Designing a nanobody against the iron donor protein CyaY

The nanobody covers a face of CyaY, an iron donor protein from Pseudomonadota, made mainly of β-strands and their connecting loops. Valine and alanine side chains form a nonpolar patch there, with prolines, a tryptophan and several polar and charged residues nearby.

Target sequence: MASSDYYEQIEETFEAVEVALESLPDDVDIRGAEGVINATFSNGVVFVFSRQPPTEQLWLATPGGGFHYTWHDDTRTWRDTKSGESFHAFLIEELATHTGLTLIWDDR

Starting nanobody: QVQLQESGGGTVQPGGSLKLSCSAAPESNQTIQYMGWFRQAPGQEREFVAGINWETGKAYYADSVKGRFTISRDNAMNAVYLQMNSVKAEDTAVYYCAALILRRTGGLNEPVYYWGQGTQVTVSS

A model of the two together, with the target as the first chain:
């Protein structure tokens, strides 16, 4: 059973992802169902974001692989469980690599 | 854990045609989100070729293949097909079937990309 803090952080993150993707200069097809966001870009590449309450994680699947993140209160960021890389920075890199698009996070 | 069975590769002359097939065998806790094709030529990164969103049926194509390749699917067989027409030397590559599948465990969905072993397409005069 995940904490209320996890649900708050993951929902804020999912909202921020949708805002960032909707702001792209691309007709990305964004669909939400069953705890995931499916983003299909105009070049046909698909990213999927998933909530993982039992482990209090955020999961991302791209053509580059599967990536798992935990929330770190000291930095207030999601960090990759293997590399320690931030979710925000990694998504910028991954989107550029697979779609050529520049993602800009809403910092408000 | 999900096997993708590819077929149809081989040698074809420039301007010719070839059809690739790929089928998936998802388990009861797995739902296909997307199936398609990527390719990789020697010394190059794997690139997207064509794909289908499984929920909407919408097809997507890389600019380099638009008008020449057609992707289609068979929902009942969990299969995707790539009809390659008017092939060019630049189409020579290993073609990989890809499937994005949601794996349900404990009521939660884990998105996973699965890849076929690849099938060689060689365009040669």
């Amino acid at each position: 059973m995940a904490s209320s803090d996890y649900y708050e952080q993951i929902e804020e993150t999912f909202e921020a992802v949708e805002v960032a993707l909707e702001s792209l200069p691309d007709d990305v097809d964004i669909r939400g169902a069953e705890g995931v966001i499916n983003a299909t870009f105009s070049n046909g590449v698909v990213f999927v974001f998933s909530r993982q309450p039992p482990t209090e994680q955020l999961w991302l699947a791209t053509p580059g692989g599967g990536f798992h993140y935990t929330w770190h209160d000291d930095t207030r960021t999601w960090r990759d469980t293997k590399s320690g890389e931030s979710f925000h920075a990694f998504l910028i890199e991954e989107l550029a690599t697979h779609t050529g698009l520049t993602l800009i996070w809403d910092d408000r | 854990q999900v096997q993708l069975q590819e077929s149809g590769g081989g040698t074809v002359q420039p301007g010719g045609s070839l059809k690739l097939s790929c089928s998936a065998a998802p388990e009861s806790n797995q739902t296909i989100q997307y199936m398609g094709w990527f390719r990789q030529a020697p010394g190059q990164e794997r690139e997207f070729v064509a794909g289908i969103n499984w929920e909407t049926g919408k097809a997507y194509y890389a600019d380099s293949v638009k008008g020449r390749f057609t992707i289609s699917r068979d929902n009942a067989m969990n299969a995707v097909y790539l009809q390659m027409n008017s092939v060019k030397a630049e189409d020579t590559a290993v073609y990989y079937c890809a499937a994005l599948i949601l794996r349900r465990t404990g009521g939660l969905n884990e998105p996973v990309y699965y890849w076929g072993q690849g099938t060689q397409v060689t365009v040669s005069s």

All structures and changes in binding here come from computer evaluation of predicted interfaces, and none is measured. Residues are numbered sequentially along each chain, without an antibody numbering scheme.

Every edit is to the binder, in one of its three variable loops, CDR1 to CDR3. Each design is compared with the parent, the best design so far, and its edits carry forward only if it becomes the new parent.

1. Q: What does Leu100→Thr in CDR3 do? A: It is predicted to be deleterious. The parent's leucine rests against target Val46 and Val48, while the threonine design cannot be placed reliably. A shorter, more polar side chain probably covers these two nonpolar strand residues less well.

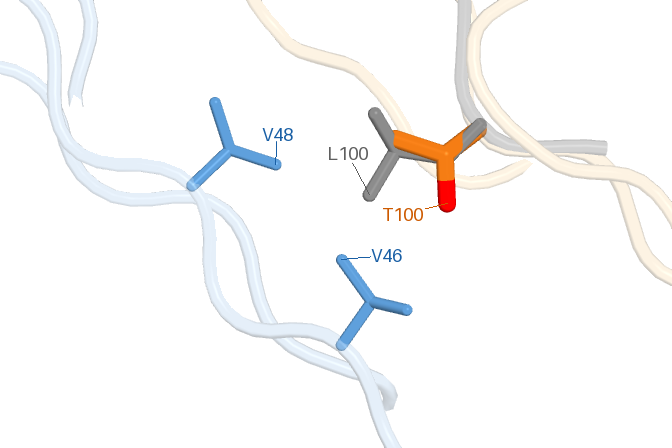
Leu100→Thr beside target Val46 and Val48, with the old side chain gray, the new one orange and target residues blue. Here and below, any dashes link polar atoms that lie close in one sampled model; some don't hold up in repeat predictions, and the text doesn't count them.

2. Q: How does Gln33→Leu in CDR1 fare? A: The edit is predicted to be beneficial, and this design becomes the parent. Glutamine only grazes target Asn38. Leucine keeps that light contact and also brushes target Val48, so a little extra nonpolar coverage may explain the gain.

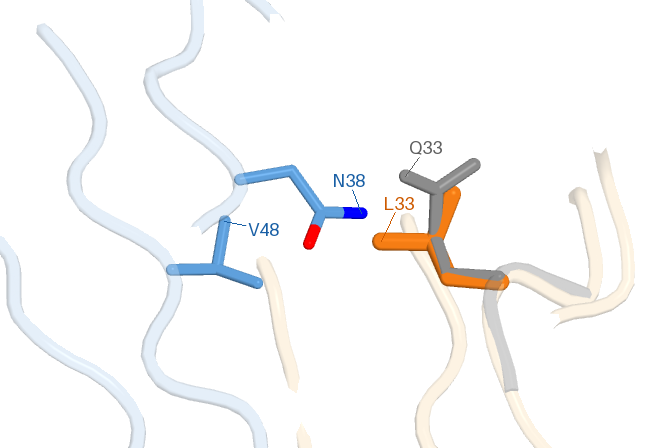
Gln33→Leu with target Asn38 and Val48.

3. Q: What follows from combining Leu33→Thr, Tyr60→Leu, Leu108→Phe and Tyr113→Glu across all three loops? A: The set is predicted to be strongly deleterious. In the parent, Tyr60 lies against target Thr40 and Gly44, while Tyr113 hydrogen-bonds to the backbone of target Val46 and covers target Ala61, Thr62 and Pro63. No dependable pose emerges. Losing both rings may matter, but no edit can be singled out.

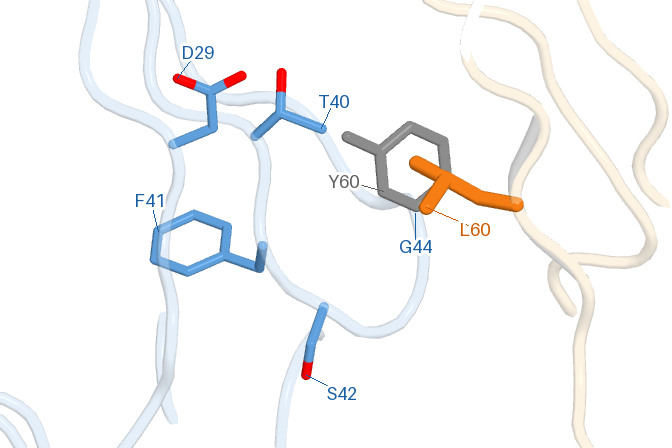
Tyr60→Leu, laid onto the parent's pose, near target Thr40 and Gly44.

4. Q: What is the effect of Leu102→Lys in CDR3? A: It is predicted to be strongly deleterious. Leucine sits against target Glu34, and with lysine the binder's placement becomes uncertain. A nearby acid might seem to invite a positive charge, but glutamate also has a nonpolar stem, which leucine may fit better.

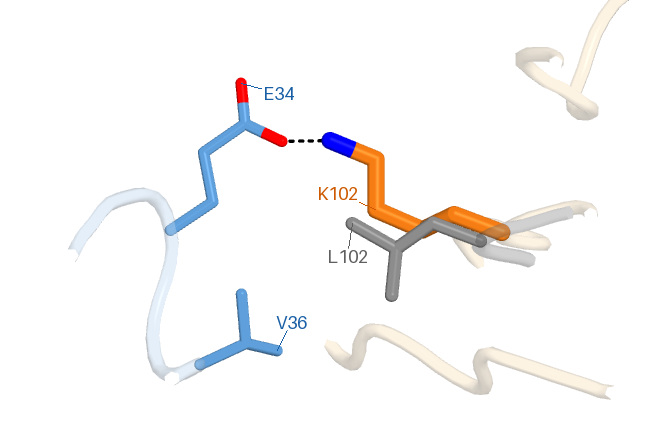
Leu102→Lys with target Glu34 and Val36.

5. Q: How do Tyr34→Arg, Tyr60→Gln, Leu108→Phe and Asn109→Ala perform together? A: They are predicted to be highly deleterious, leaving no trustworthy pose. The parent's Tyr34 in CDR1 and Asn109 in CDR3 hydrogen-bond to the target backbone at Gly44 and Glu34, respectively. Alanine cannot make such a side-chain bond, which is one possible cost among four changes.

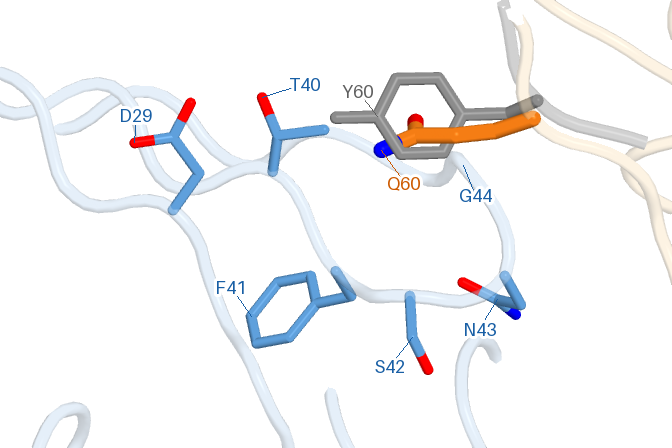
Tyr60→Gln with target Asp29 and the stretch from Thr40 to Gly44.

6. Q: What about Tyr34→Phe in CDR1 with Leu102→Val, Asn109→Arg and Tyr113→Ala in CDR3? A: This design is predicted to be strongly deleterious, and its contacts cannot be assigned. Phenylalanine lacks the hydroxyl that bonds to target Gly44, and alanine lacks the ring that covers target Ala61 to Pro63. Either loss could contribute, as could the other two edits.

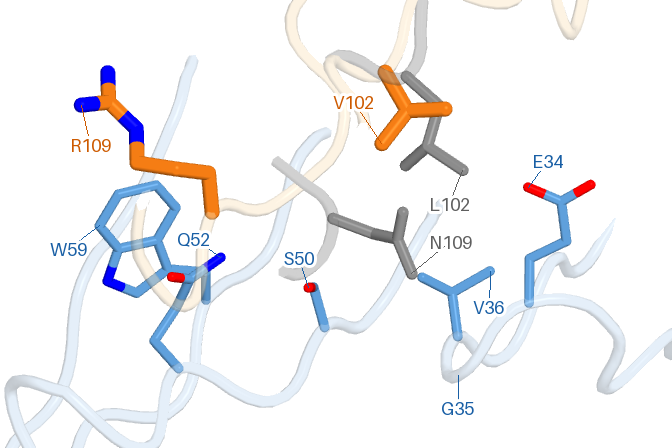
Asn109→Arg and Leu102→Val, laid onto the parent's pose, near target Glu34, Val36, Ser50 and Gln52.

7. Q: What happens with Leu33→Phe in CDR1? A: The edit is predicted to be deleterious. Where leucine lightly touches target Asn38 and Val48, the ring presses against target Glu34 and Val48. However, the salt bridge between binder Arg104 and target Glu34 disappears, suggesting that the added packing does not repay the lost charge pair.

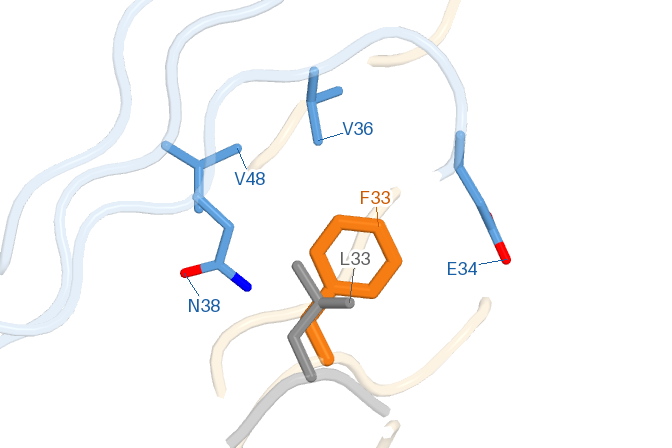
Leu33→Phe with target Glu34, Val36, Asn38 and Val48.

8. Q: How does a design with Leu33→Gln, Leu100→Ile, Asn109→Lys and Tyr113→His compare? A: It is predicted to be highly deleterious and has no reliable pose. It undoes the earlier gain at position 33 and alters three CDR3 contact residues. Among them, the parent's Asn109 bonds through its backbone to target Ser50 and Gln52, an arrangement lysine might disturb. The separate effects are unknown.

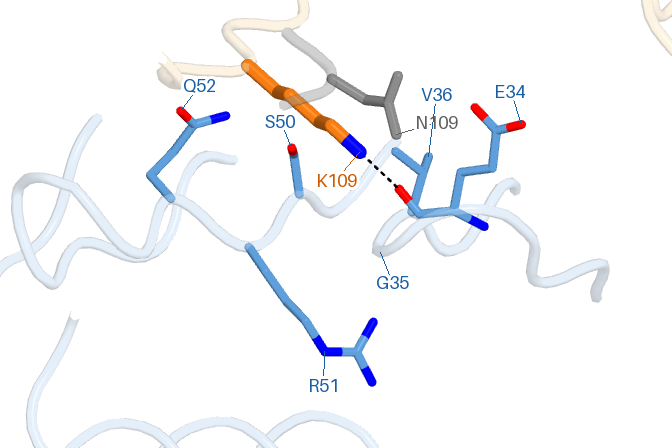
Asn109→Lys near target Glu34, Ser50 and Gln52.

9. Q: What does Glu110→Asp in CDR3 change? A: It is predicted to be deleterious. Both acids lie against target Trp59, so the contacts do not explain the difference. Aspartate keeps the charge but is one carbon shorter, and may offer the ring less surface.

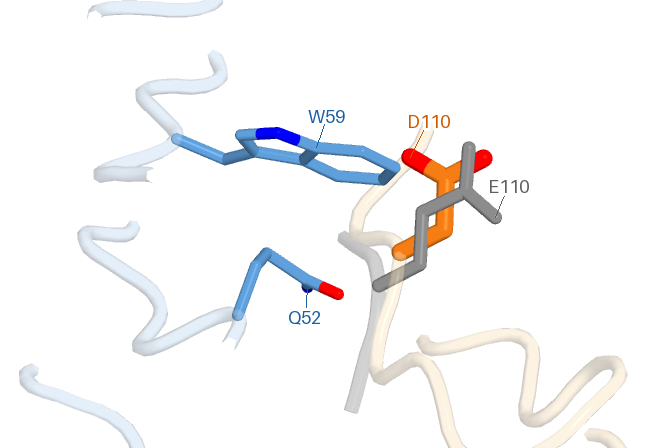
Glu110→Asp with target Gln52 and Trp59.

10. Q: How does Leu108→Ile in CDR3 fare? A: The swap is predicted to be neutral, and the parent keeps leucine. Leucine contacts target Pro53 and Pro54, whereas isoleucine contacts target Gln52 and Pro54. These equally sized nonpolar side chains appear to trade one contact for a comparable one.

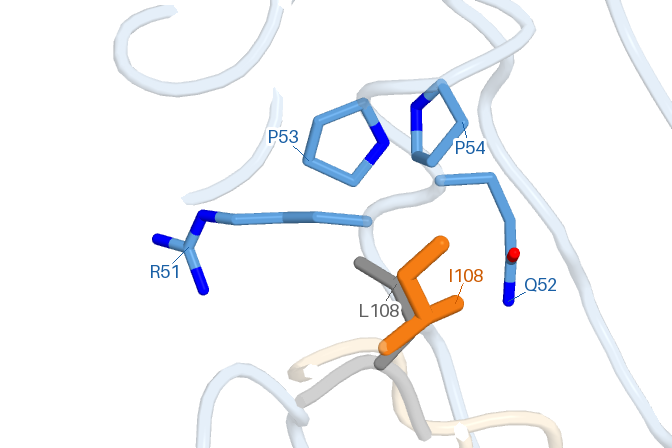
Leu108→Ile with target Arg51, Gln52, Pro53 and Pro54.

11. Q: What comes of Leu33→Gln in CDR1 plus Arg104→Tyr, Leu108→Glu and Tyr113→Phe in CDR3? A: Together they are predicted to be strongly deleterious, and the complex cannot be modelled with confidence. The edits remove the charge that pairs with target Glu34 and the hydroxyl that bonds to target Val46, and put an acid where leucine meets two target prolines. Any of these, or the reversal at position 33, could contribute.

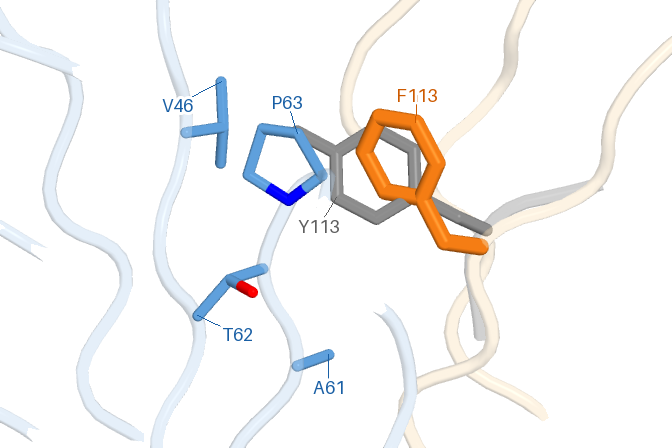
Tyr113→Phe with target Val46, Ala61, Thr62 and Pro63.

12. Q: What is the effect of Asn53→Lys in CDR2? A: It is predicted to be strongly beneficial, giving a new parent. Asparagine scarcely reaches target Thr40. Lysine lies against that threonine, hydrogen-bonds to it and forms a salt bridge with target Asp29. Its length and charge seem to gain more than they lose by approaching the positive target Arg31.

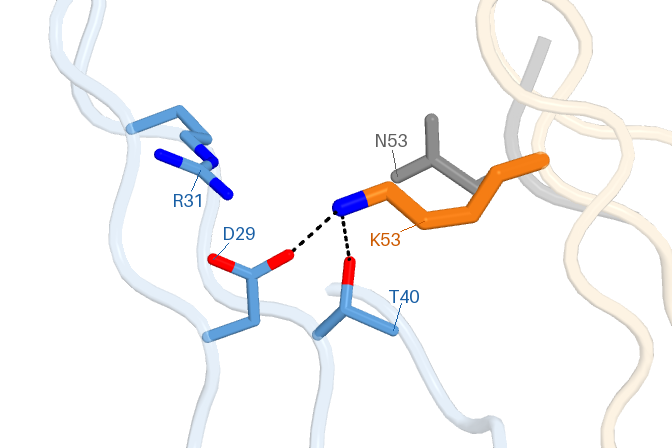
Asn53→Lys with target Asp29, Arg31 and Thr40.

13. Q: What happens with Tyr34→Lys in CDR1? A: This edit is predicted to be highly deleterious. Tyrosine bonds to the backbone of target Gly44 and leans on target Val46, while the lysine design has no dependable placement. A charged group may be costly to bury against this uncharged patch.

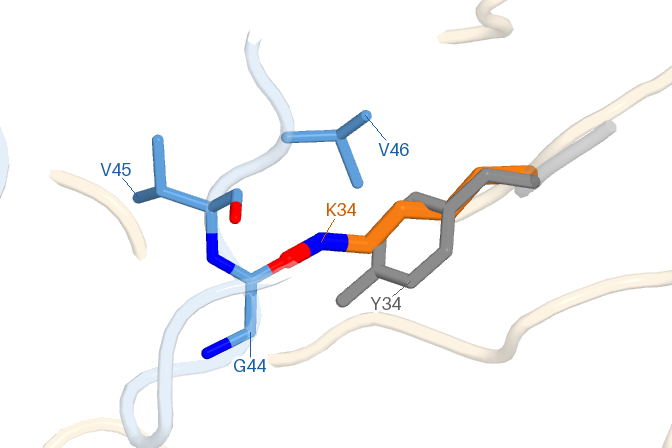
Tyr34→Lys with target Gly44, Val45 and Val46.

14. Q: How do Tyr34→Lys, Lys53→Asp, Leu102→Trp and Tyr113→Ser perform together? A: The combination is predicted to be strongly deleterious, with an uncertain pose. Lys34 is already unfavorable alone, and Asp53 puts a negative charge where the parent pairs with target Asp29. The costs of added bulk at binder position 102 and a missing ring at 113 cannot be separated from these.

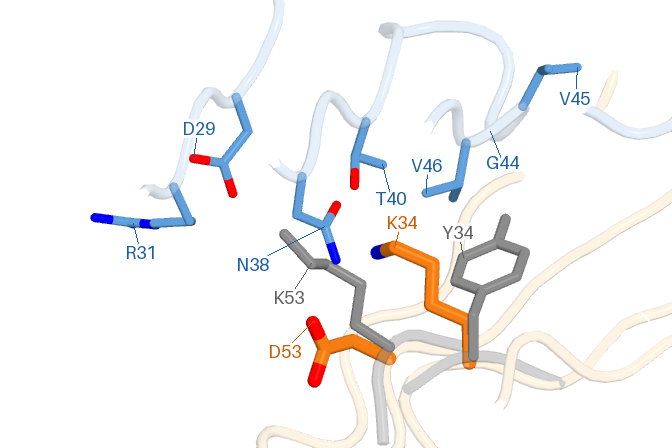
Tyr34→Lys and Lys53→Asp, laid onto the parent's pose, near target Asp29, Thr40, Gly44 and Val46.

15. Q: What does Asn29→Ile in CDR1 do? A: It is predicted to be strongly deleterious. Neither side chain makes lasting contact with the target, yet binder Phe38, in the framework, loses its packing against target Pro63. An indirect shift in the loop or pose is possible, but local contacts offer no explanation.

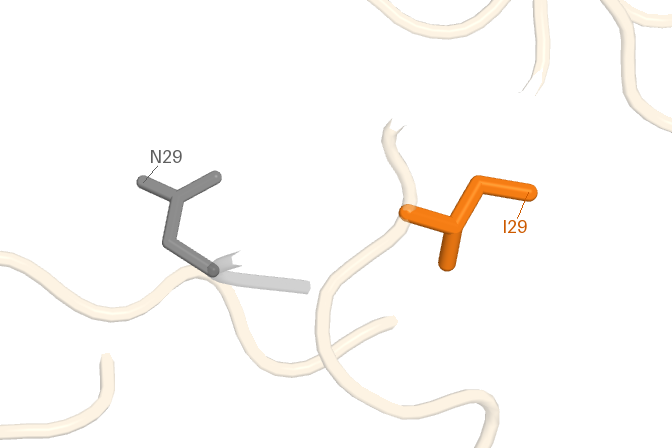
Asn29→Ile, with the parent laid onto the new pose and no target residue near enough to draw.

16. Q: What about Leu33→Val and Tyr34→Leu in CDR1 with Leu108→Phe and Glu110→Leu in CDR3? A: The design is predicted to be deleterious. Phe108 adds target Pro53 to the parent's contact with Pro54, and Leu110 reaches target Gln52 as well as Trp59. Meanwhile, Val33 loses touch with target Val48, and Leu34 only skims target Gly44 and Val46, without the hydrogen bond. The CDR1 losses may outweigh the added CDR3 contacts.

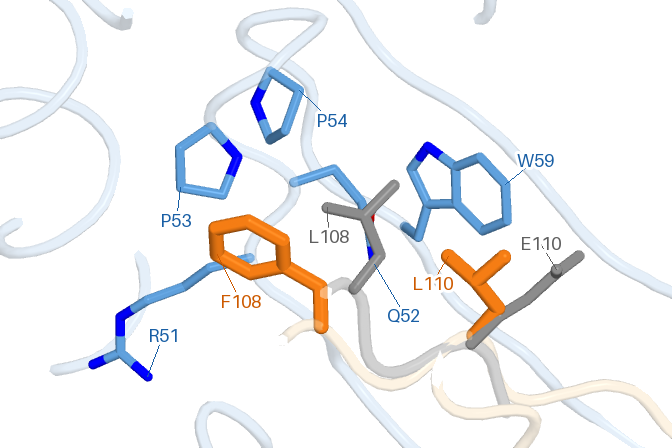
Leu108→Phe and Glu110→Leu near target Gln52, Pro53, Pro54 and Trp59.

17. Q: What follows from combining Asn29→Ile, Tyr34→Gln, Glu55→Asp and Val112→Ser? A: The set is predicted to be beneficial, and all four edits enter the parent. Gln34 keeps the hydrogen bond to target Gly44 but gives up packing on target Val46. Two positions without steady contacts gain them: Asp55 in CDR2 forms a salt bridge with target Arg31, and Ser112 in CDR3 grazes target Ala61. Binder Lys53 loses its bridge to target Asp29. The new charge pair may help, but no edit is isolated. Ile29 still has no lasting contact, and why it is tolerated here after faring poorly alone is unexplained.

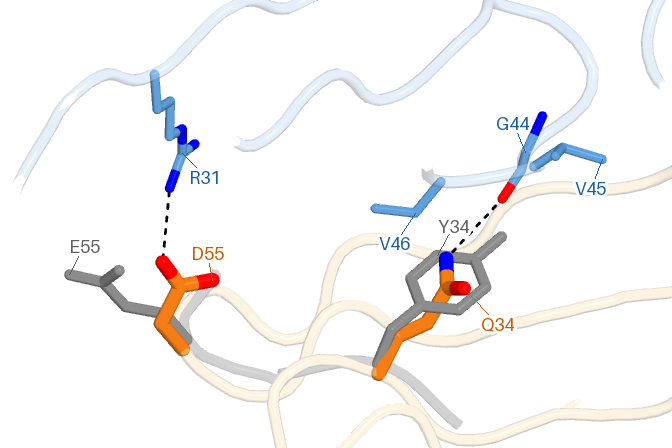
Tyr34→Gln and Glu55→Asp with target Arg31, Gly44, Val45 and Val46.

18. Q: How do Thr56→Leu and Tyr60→His in CDR2 fare with Leu100→Tyr and Tyr113→Leu in CDR3? A: They are predicted to be highly deleterious, and no reliable pose results. The parent's Thr56 only brushes target Arg31, but the other three residues pack against the target from Thr40 to Pro63. Reshaping them together plausibly spoils the fit, though their shares are unknown.

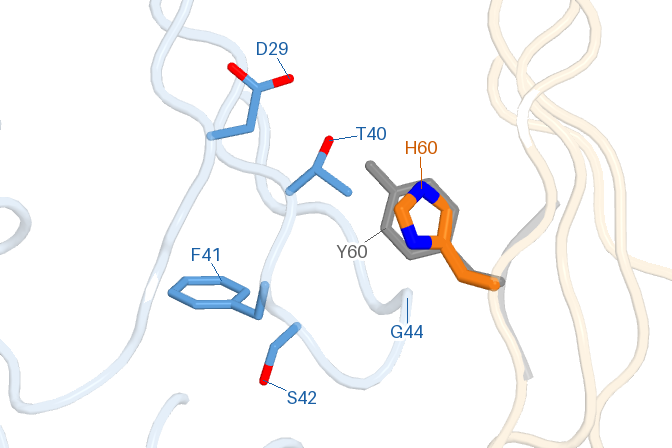
Tyr60→His, laid onto the parent's pose, near target Thr40 and Gly44.

19. Q: What does Leu100→Tyr in CDR3 do alone? A: It is predicted to be strongly deleterious. Leucine covers target Val46 and Val48, whereas the tyrosine design cannot be confidently positioned. Since the smaller threonine is also unfavorable, this site probably needs both leucine's size and its nonpolar character.

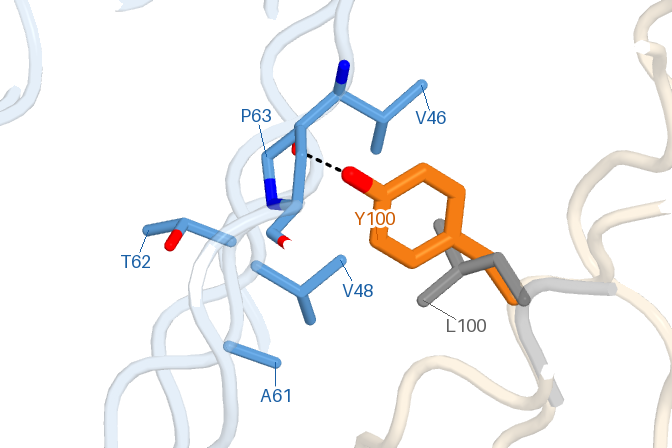
Leu100→Tyr with target Val46, Val48, Ala61, Thr62 and Pro63.

The best overall is design 17, which carries Asn29→Ile, Gln33→Leu, Tyr34→Gln, Asn53→Lys, Glu55→Asp and Val112→Ser. Relative to the start, these edits together are predicted to be strongly beneficial, and the interface is modelled with confidence.

Final nanobody: QVQLQESGGGTVQPGGSLKLSCSAAPESIQTILQMGWFRQAPGQEREFVAGIKWDTGKAYYADSVKGRFTISRDNAMNAVYLQMNSVKAEDTAVYYCAALILRRTGGLNEPSYYWGQGTQVTVSS

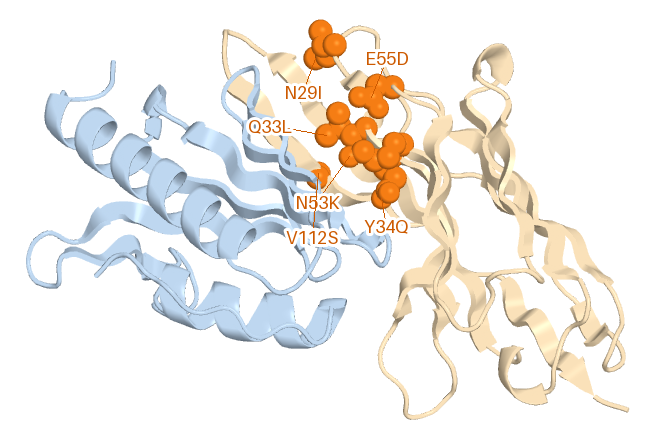
The final complex, with the target pale blue, the binder pale orange and side chains that differ from the start as orange spheres.

What does CyaY want from a binder? The predictions favor close nonpolar packing, with Leu100 on target Val46 and Val48 and a leucine at binder position 33. Binder Pro111 also covers target Val48, while Phe38, Tyr113 and Trp115 gather around target Pro63, and Phe48 and Tyr60 lie against target Gly44. Support for this proline and these rings rests mainly on their contacts, since none is edited alone. Binder position 108 accepts leucine or isoleucine against target Pro54, and position 110 favors glutamate over aspartate against target Trp59.

Around that packing, the predictions favor uncharged side chains that hydrogen-bond to the target backbone: tyrosine or glutamine at binder position 34 for target Gly44, and Asn109 for target Glu34. They also favor well-placed charges, most clearly Lys53 reaching target Thr40, along with Asp55 facing target Arg31 and Arg104 facing target Glu34. Gln34 and Asp55 are supported only as part of a combination.

The predictions disfavor lysine at binder positions 34 and 102, threonine or tyrosine at 100, phenylalanine at 33 and isoleucine at 29 as a lone edit. They also consistently disfavor replacing several established contact residues at once.